# An antibody Fv against a cupin barrel protein

Target, Cupin 2 conserved barrel domain-containing protein (possibly one domain of it): MKVTRLFEDGNGQSHFEDVDIPLSDTEDIGRLSSVLQATGVIFRKTEGDYDFDWHPAPSRRLIVMLDGSVEITAGDGETRIFNTGDIVLAEDTQGRGHRSRAVDGKPRKSLFILLD

Starting Fv: VH: EVQLQESGPSLVKPSQTLSLTCSVTGDVIKIKAPSWIRKFPGNKLEYMGYINGAGDTAYHPSLKSRISITRDTSKNQHYLQLSSVTTEDTATYYCANLQLEYWGEGTLVTVSA VL: DIVLTQSPATLSVTPGDSVSLSCRASQSVADEFHWYQQKSHESPRLLIKYIILLASGIPSRFSGSGSGTDFTLSINSVETEDFGMYFCQQQNPKRTTFGGGTKLEIK

The two are predicted to dock like this:
């Protein structure tokens, strides 16, 4: 199951990496990952004029797109658009961080799952 | 675990430069982006600034003409310099990580003639 | 900058009392709102992160609440180890600022 990882290199620059979450077959309930421990959940609605300059992720977290889209630019300059259903693992907590902004002037809804 | 320890002179004369060192031991990867905070007499806390893992700095506007935060990654040490000090710079100085989750023990610096 | 105003400045209580400490922001604050405890001769210790989440090792008698501009730290049945200074802090979307503190002291 595909997740986009946003991580820092040794020089404090962030990068995207595509990561596959391993899933194992079960008899009756489909394919499951290992249990991932979380410490909190934040529901977020972000307005269509959102444009936030370079900032680190406040903590290690999953960002789950529930509705709409977001544009994220990593420290290396790569830009990606994440749509409804996409999941980002943000781990860029100590370096330059990333930029994020709304797509097409539209609001979005997302879920932050805090992992630390 | 990770530990932070401030060190430097406890007494500085007005107009001199205050220089402090933050030494990080243990799980040093948790403190790649140190911050400096000070607590004045009367318990007021002021966030002074940071140096992040990429070497970018950000400083409190009232301090930016006098402050320098630097690092030596080979020694796991971070440095605060505050020039042209006055008695109003008397405070306990702390280093911490960027998220202010891990704090040093603090060091009292008195600025007095 | 966002100014955080804590009230009361001093709160005198008997162990076993339940108390609430207030922090008001000059502008709306998002989720990066945190509470710290500082006892005499110690460093600040993170108590509550992201408004409501207990930091590691913090007893369940502490809780946080609030949103927007009004935030509260509650201590259910104060213990003698709880006396000291309490600070609120915010970081997003503006530069990091702290409240002026509330001193919790024995009556």
């Amino acid at each position: 199951m595909k997740v986009t990882r946003l991580f820092e290199d040794g020089n404090g620059q962030s990068h995207f990496e595509d990561v596959d979450i391993p899933l194992s077959d079960t008899e009756d309930i489909g394919r499951l990952s290992s249990v991932l421990q979380a410490t909190g959940v934040i529901f977020r609605k972000t307005e269509g004029d959102y444009d936030f300059d370079w900032h680190p992720a406040p903590s290690r977290r999953l960002i789950v797109m529930l509705d709409g889209s977001v544009e994220i630019t990593a420290g290396d300059g790569e830009t990606r658009i994440f749509n409804t259903g996409d999941i980002v693992l943000a781990e860029d907590t100590q370096g330059r961080g990333h930029r994020s902004r709304a797509v097409d002037g539209k609001p979005r809804k997302s879920l932050f799952i805090l992992l630390d | 675990e990770v530990q932070l320890q401030e060190s430097g002179p406890s007494l500085v004369k007005p107009s001199q430069t205050l220089s402090l060192t933050c030494s990080v031991t243990g799980d040093v990867i948790k403190i790649k982006a140190p911050s400096w905070i000070r607590k004045f007499p009367g318990n007021k806390l002021e966030y002074m600034g940071y140096i992040n893992g990429a070497g970018d700095t950000a400083y409190h506007p009232s301090l930016k003409s006098r402050i320098s935060i630097t690092r030596d990654t080979s020694k796991n040490q971070h440095y605060l310099q505050l020039s042209s000090v006055t008695t109003e710079d008397t405070a306990t100085y702390y280093c911490a990580n960027l998220q202010l989750e891990y704090w040093g023990e603090g060091t009292l610096v008195t600025v007095s003639a | 900058d966002i100014v955080l105003t804590q009230s009361p400045a001093t709160l005198s209580v008997t162990p076993g009392d339940s108390v609430s400490l207030s922090c008001r922001a000059s502008q709306s604050v998002a989720d990066e709102f945190h509470w710290y405890q500082q006892k005499s001769h110690e460093s600040p210790r993170l108590l509550i992160k992201y408004i409501i989440l207990l930091a590691s090792g913090i007893p369940s008698r502490f809780s946080g609440s609030g949103s927007g501009t009004d935030f509260t730290l509650s201590i259910n049945s104060v213990e003698t180890e709880d006396f000291g200074m309490y600070f609120c802090q915010q970081q997003n979307p503006k530069r990091t600022t702290f409240g002026g503190g509330t001193k919790l002291e024995i009556k």

The site centres on the target's T93–R96 loop, flanked by E8–Q13 and P56–S59, and extends to strand residues including T39, I42, R61 and L114. The heavy chain gathers around target Q94, while the light chain covers those strands.

All structures and binding effects here come from computation, not experiment. Numbering is sequential along each chain, and residues without a heavy or light label are the target's. Each mutant is built on the incumbent, the best design so far, and compared with it.

## The heavy loops around T93–G95

The first swap is heavy A33->S, at an alanine resting against Q94. Introduced into the binder, it gives a severely compromised predicted affinity. The complex cannot be modelled reliably; perhaps this spot has no partner for a hydroxyl.

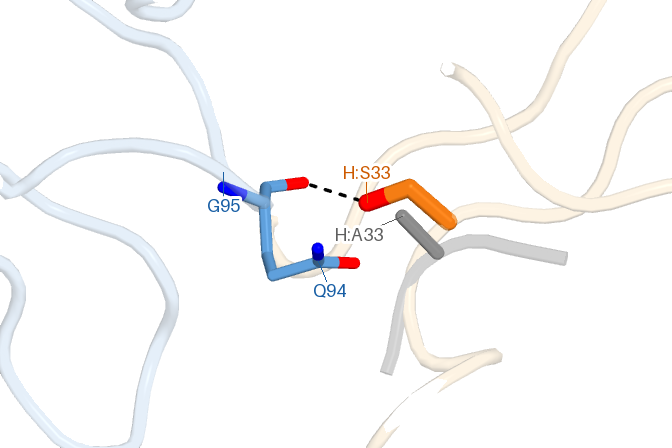
Heavy A33->S beside Q94 and G95, with the old side chain gray, the new one orange and target residues blue. Only one of the repeated predictions is pictured each time, with dashes for its possible hydrogen bonds; the text follows the consensus of the predictions, so the two can differ.

In heavy N52->S + heavy Q99->S, the asparagine lies against G95 and the glutamine hydrogen-bonds to the T93 backbone. What this mutant does to modelled binding is reduce it sharply. No dependable pose emerges. Serine may be too short at either position.

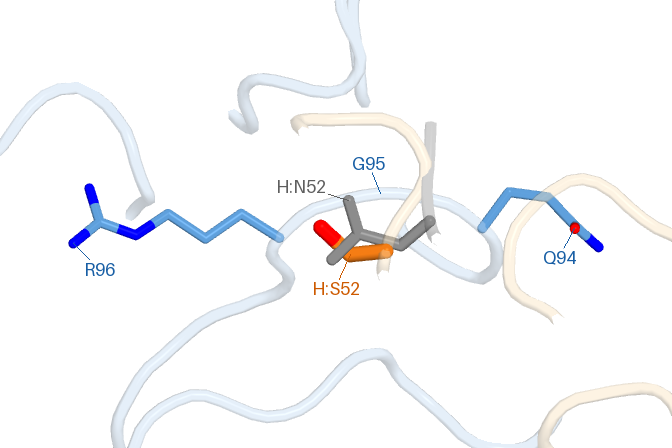
Heavy N52->S with Q94, G95 and R96.

Heavy L98->F enlarges a residue that only grazes P56 and T93. The binder bearing it is predicted to engage the target far less tightly. Its placement is uncertain, and the ring may need more room than those faint contacts suggest.

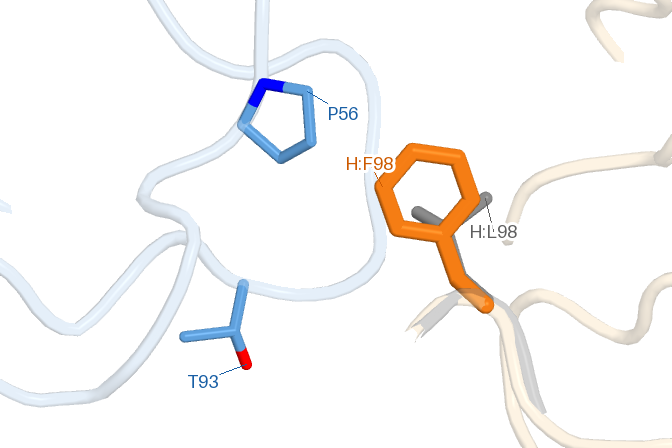
Heavy L98->F near P56 and T93, overlaid on the incumbent's pose.

## The light-chain rim and CDR-H2

Light P93->F replaces a CDR-L3 proline that sits against F52. Here computed binding improves, and the mutant becomes the incumbent. The new ring makes no consistent target contact, so contacts do not explain the gain. Removing proline's backbone constraint might matter.

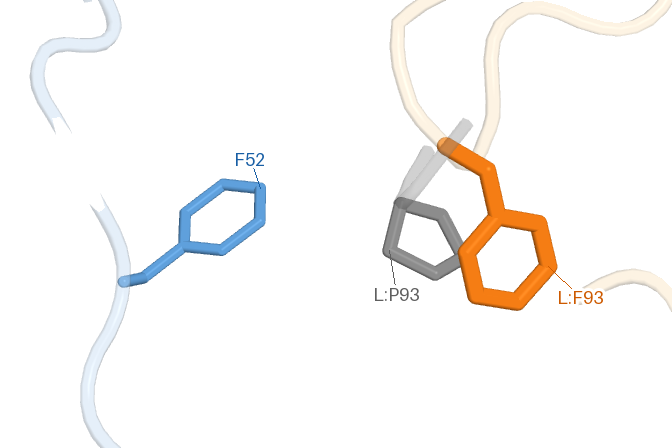
Light P93->F with target F52.

Next comes heavy G53->A + light L53->E. The glycine shares a main-chain hydrogen bond with Q94, and the leucine brushes T39, G40 and L114. Together the swaps compromise predicted affinity. Alanine keeps the bond and leans on Q94, glutamate meets T39, and heavy L98 settles against P56. An unpaired charge beside these uncharged residues could outweigh the added packing, but neither swap is tested alone.

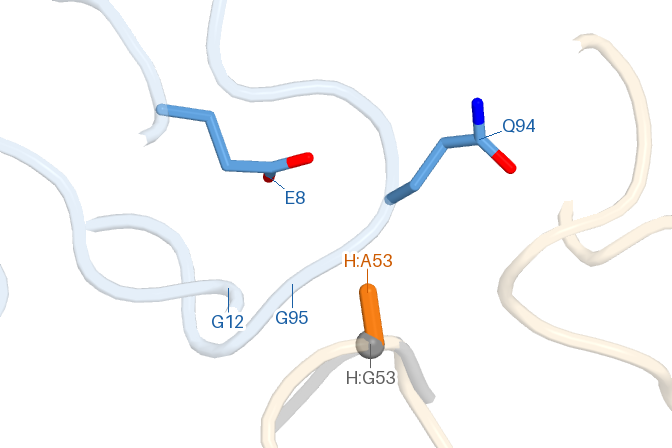
Heavy G53->A among E8, G12, Q94 and G95.

## CDR-H1 and the surrounding contacts

Consider heavy I29->E + heavy K30->R + heavy D56->S + light L53->I. Heavy I29 bonds to Q94 through its backbone, while the others lightly touch Q94, R96 and the T39 patch, respectively. Modelled binding drops steeply, with no trustworthy pose. Losing an acid near R96 is one possible cause.

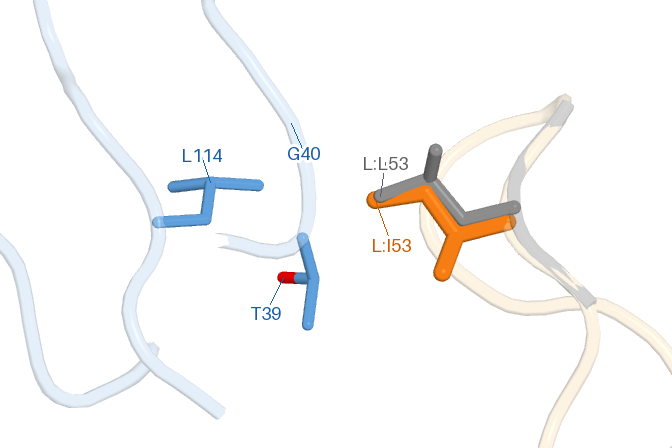
Light L53->I near T39, G40 and L114, overlaid on the incumbent's pose.

Heavy I29->N + heavy K32->N alters residues whose backbones hydrogen-bond to Q94; the lysine also lies against it. This binder is expected to hold the target much less tightly, and its position is unresolved. Asparagine can make the same backbone bonds, so lost packing or altered loop shape may be responsible.

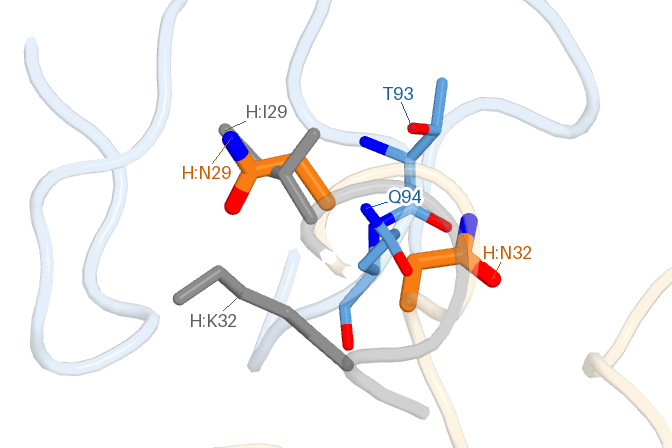
Heavy K32->N and heavy I29->N by T93 and Q94, overlaid on the incumbent's pose.

Heavy A54->S + heavy L98->Y + light K49->L + light L53->F spans both chains. The alanine contacts G12 and R96, the lysine originally bonds to the D116 backbone, and the leucines skim P56/T93 and the T39 patch. Predicted binding suffers badly, leaving no credible pose. An aromatic at heavy 98 is again a suspect, though not the only one.

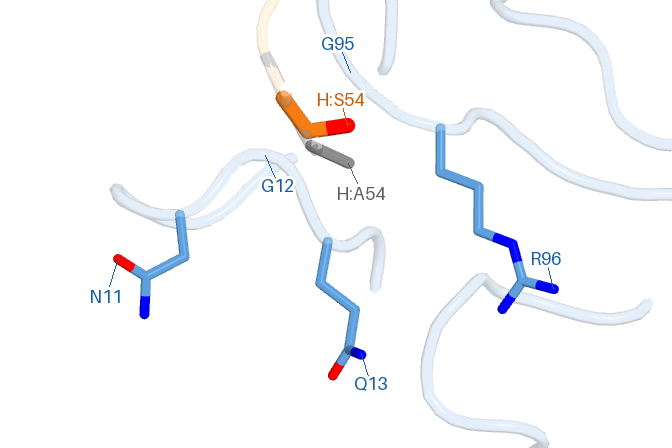
Heavy A54->S with N11, G12, Q13, G95 and R96.

Heavy I29->D + heavy K32->R + heavy D56->E + light L53->I revisits the backbone partners of Q94 and the faint contacts at R96 and T39. The combination gives an improved predicted affinity and becomes the incumbent. The CDR-H1 bonds to Q94 persist, heavy E56 forms a salt bridge with R96, and light I53 rests on T39, although heavy N52 loses a hydrogen bond to the G95 backbone. Glutamate's extra methylene plausibly brings its charge within reach, but the swaps share the credit.

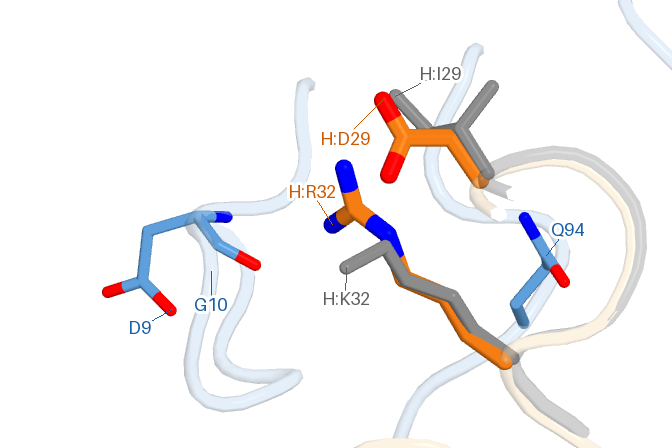
Heavy K32->R and heavy I29->D with D9, G10 and Q94.

## CDR-H3 and the strand face

In heavy L98->F + heavy Q99->E + light D31->Y + light I53->V, the heavy residues graze P56/T93 and bond to the T93 backbone, respectively, while the light ones contact I42 and T39. Modelled binding falls heavily, and no reliable complex results. Heavy L98->F was already costly alone, and glutamate also lacks glutamine's hydrogen-bond donor.

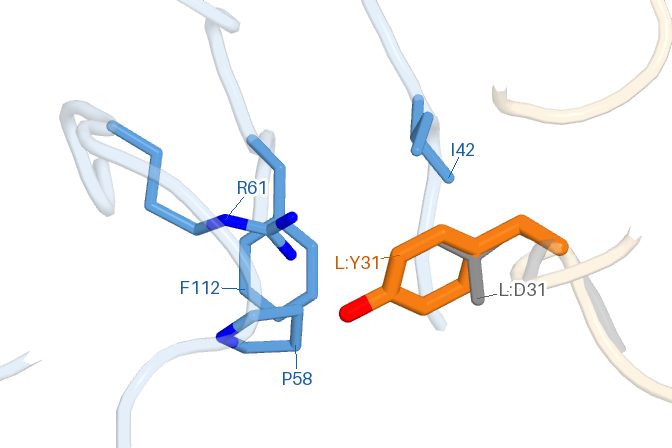
Light D31->Y near I42, P58, R61 and F112, overlaid on the incumbent's pose.

## Between E8 and Q94

Heavy G53->A + light F33->L pairs the glycine bonded to Q94 with a residue that has no regular target contact. This binder is predicted to engage more tightly and becomes the incumbent. Alanine again keeps the bond and adds packing against Q94, light L33 stays off the target, and heavy R32 gains a salt bridge with E8. That casts suspicion on light E53 in the earlier pairing, though the background differs and light L33 could help indirectly.

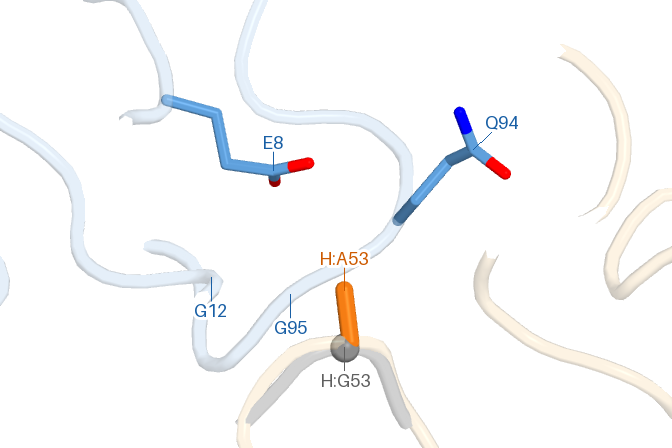
Heavy G53->A beside E8, G12, Q94 and G95.

Next is heavy I31->M + heavy R32->K + heavy A53->V + light E32->Y. Heavy R32 now pairs with E8, bonds to the D9 and G10 backbones and contacts Q94. Heavy I31 grazes Q94, heavy A53 presses against it, and light E32 meets P58. Computed binding suffers greatly, with no settled pose. Lysine may not sustain arginine's network, and valine may crowd Q94.

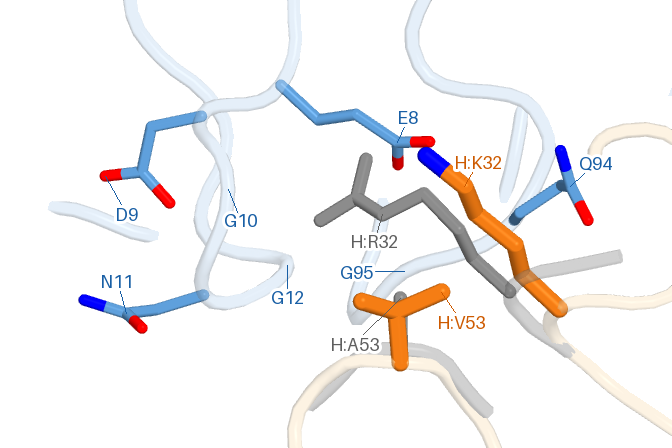
Heavy A53->V and heavy R32->K with E8–G12, Q94 and G95.

Heavy N52->L changes the residue lying against G95. It gives a much weaker predicted affinity and an uncertain placement. Leucine is similar in size, so asparagine's polar, flat amide probably matters beside this exposed backbone.

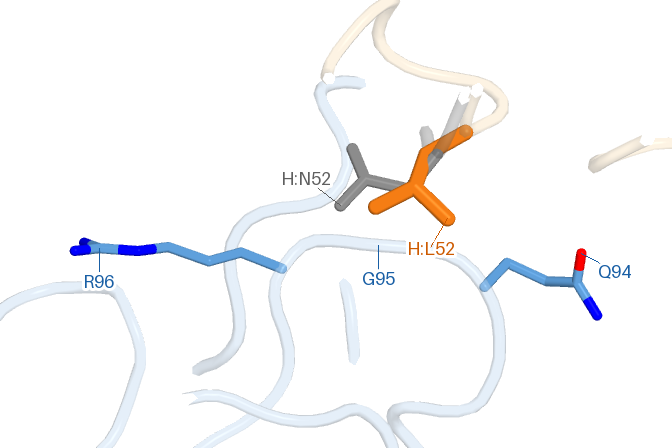
Heavy N52->L with Q94, G95 and R96.

## Along P58 and the strands

In heavy Q99->T + light I53->T, the glutamine now bonds to the P58 and T93 backbones, and the isoleucine contacts T39. The mutant greatly reduces modelled binding and yields no convincing pose. Threonine is probably too short to bridge those loops, and it also makes the T39 contact more polar.

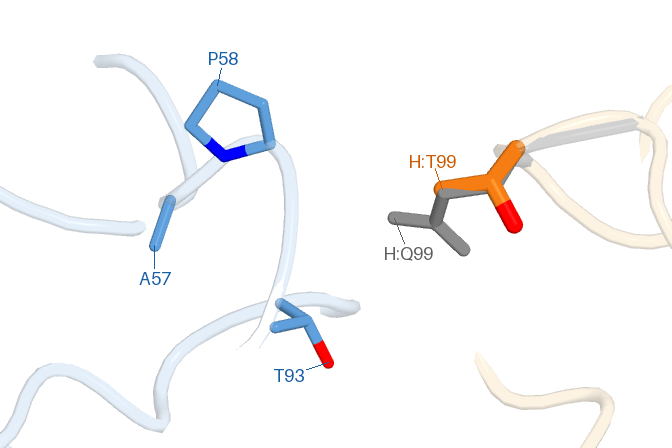
Heavy Q99->T by A57, P58 and T93, overlaid on the incumbent's pose.

Now take heavy K30->R + heavy L98->K + light K49->E + light Y50->I. The first three only brush Q94, P56/T93 and D116, respectively; the tyrosine hydrogen-bonds to S59 and R61 and lies against L114. This binder is expected to engage far less tightly. The faint contacts remain, but light I50 trades the tyrosine's partners for I42. That loss is the clearest explanation, although an acid near D116 could also hurt.

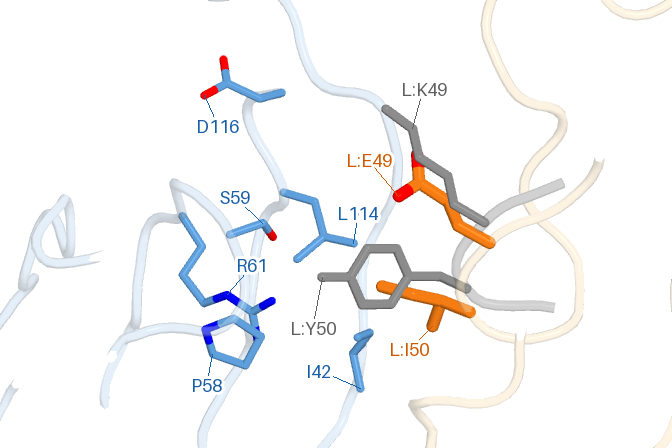
Light Y50->I and light K49->E with I42, P58, S59, R61, L114 and D116.

## The CDR-H1 and CDR-H2 contacts at Q94

Heavy I31->Q + heavy R32->K changes a marginal Q94 contact and the arginine reaching E8–G10. Predicted binding suffers severely, with no dependable pose. Losing arginine's broad guanidinium is a plausible cause, but lysine served in earlier designs, and both returns to it also replace heavy I31.

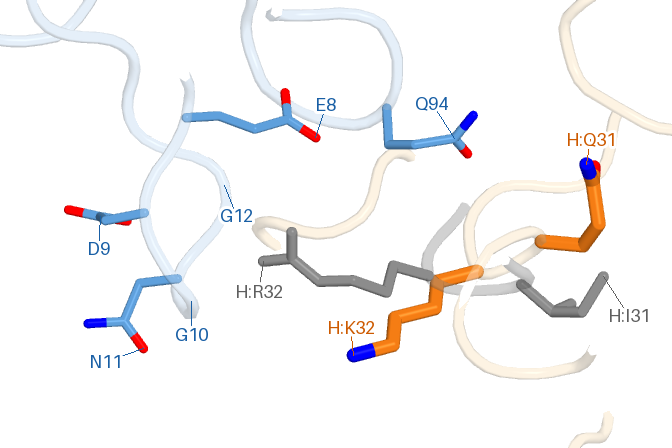
Heavy R32->K and heavy I31->Q with E8–G12 and Q94.

Heavy A33->N returns to the alanine against Q94. Its predicted affinity is badly compromised, and the complex is poorly defined. Together with serine, this suggests a tight spot unsuited to larger, polar groups.

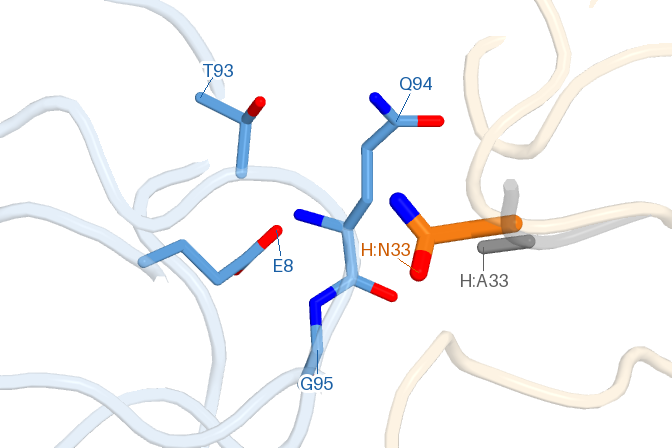
Heavy A33->N near E8 and T93–G95, overlaid on the incumbent's pose.

Heavy A53->Y + light K49->Y replaces the alanine bonded to Q94 and a lysine skimming D116. Modelled binding is sharply reduced, without a reliable placement. Tyrosine may overfill the space at heavy 53, though the light swap could contribute.

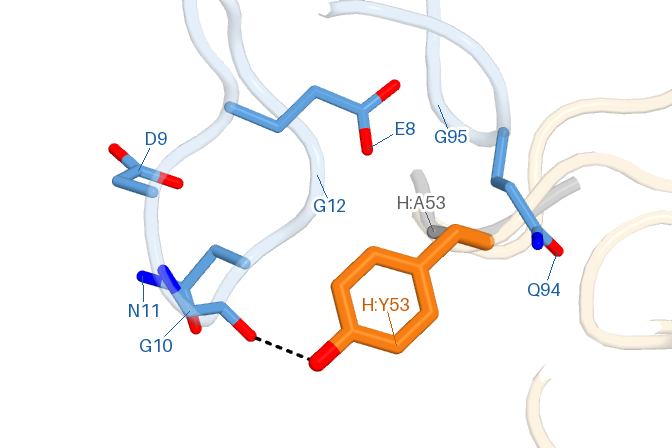
Heavy A53->Y among E8–G12, Q94 and G95.

## What the target wants

The best design carries heavy I29->D + heavy K32->R + heavy G53->A + heavy D56->E + light F33->L + light L53->I + light P93->F. It is predicted to bind far better than the start, with moderate confidence in the modelled interface.

Final Fv: VH: EVQLQESGPSLVKPSQTLSLTCSVTGDVDKIRAPSWIRKFPGNKLEYMGYINAAGETAYHPSLKSRISITRDTSKNQHYLQLSSVTTEDTATYYCANLQLEYWGEGTLVTVSA VL: DIVLTQSPATLSVTPGDSVSLSCRASQSVADELHWYQQKSHESPRLLIKYIIILASGIPSRFSGSGSGTDFTLSINSVETEDFGMYFCQQQNFKRTTFGGGTKLEIK

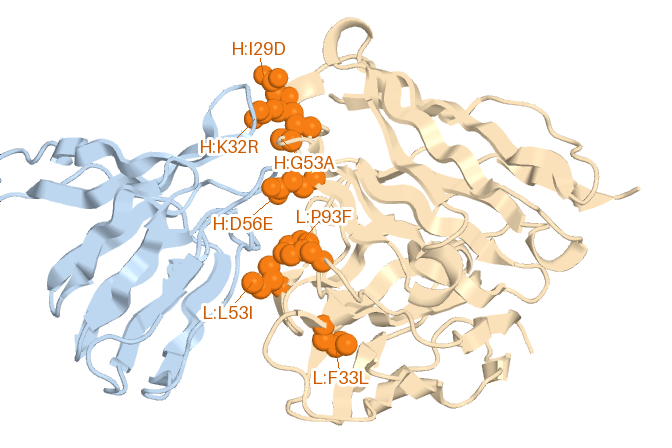
The final complex, with the target pale blue, the binder pale orange and side chains that differ from the start as orange spheres.

The predictions favor a close fit around Q94, with backbone bonds from heavy 29, 32 and 53, alanines at heavy 33, 53 and 54, and asparagine at heavy 52. On either side they favor long, complementary charges: heavy R32 for E8 and heavy E56 for R96. Heavy Q99 supplies an amide that reaches the P58 and T93 backbones.

On the light chain, they favor Y50 for S59, R61 and L114, isoleucine at 53 against T39, and F93, which in the final model rests on P56 and P58.

The clearest things to avoid are polar replacements at heavy 33, leucine at heavy 52 and phenylalanine at heavy 98. Bulk at heavy 53, shortening heavy 99 and removing light Y50 also look unfavorable, though that evidence comes only from combined swaps.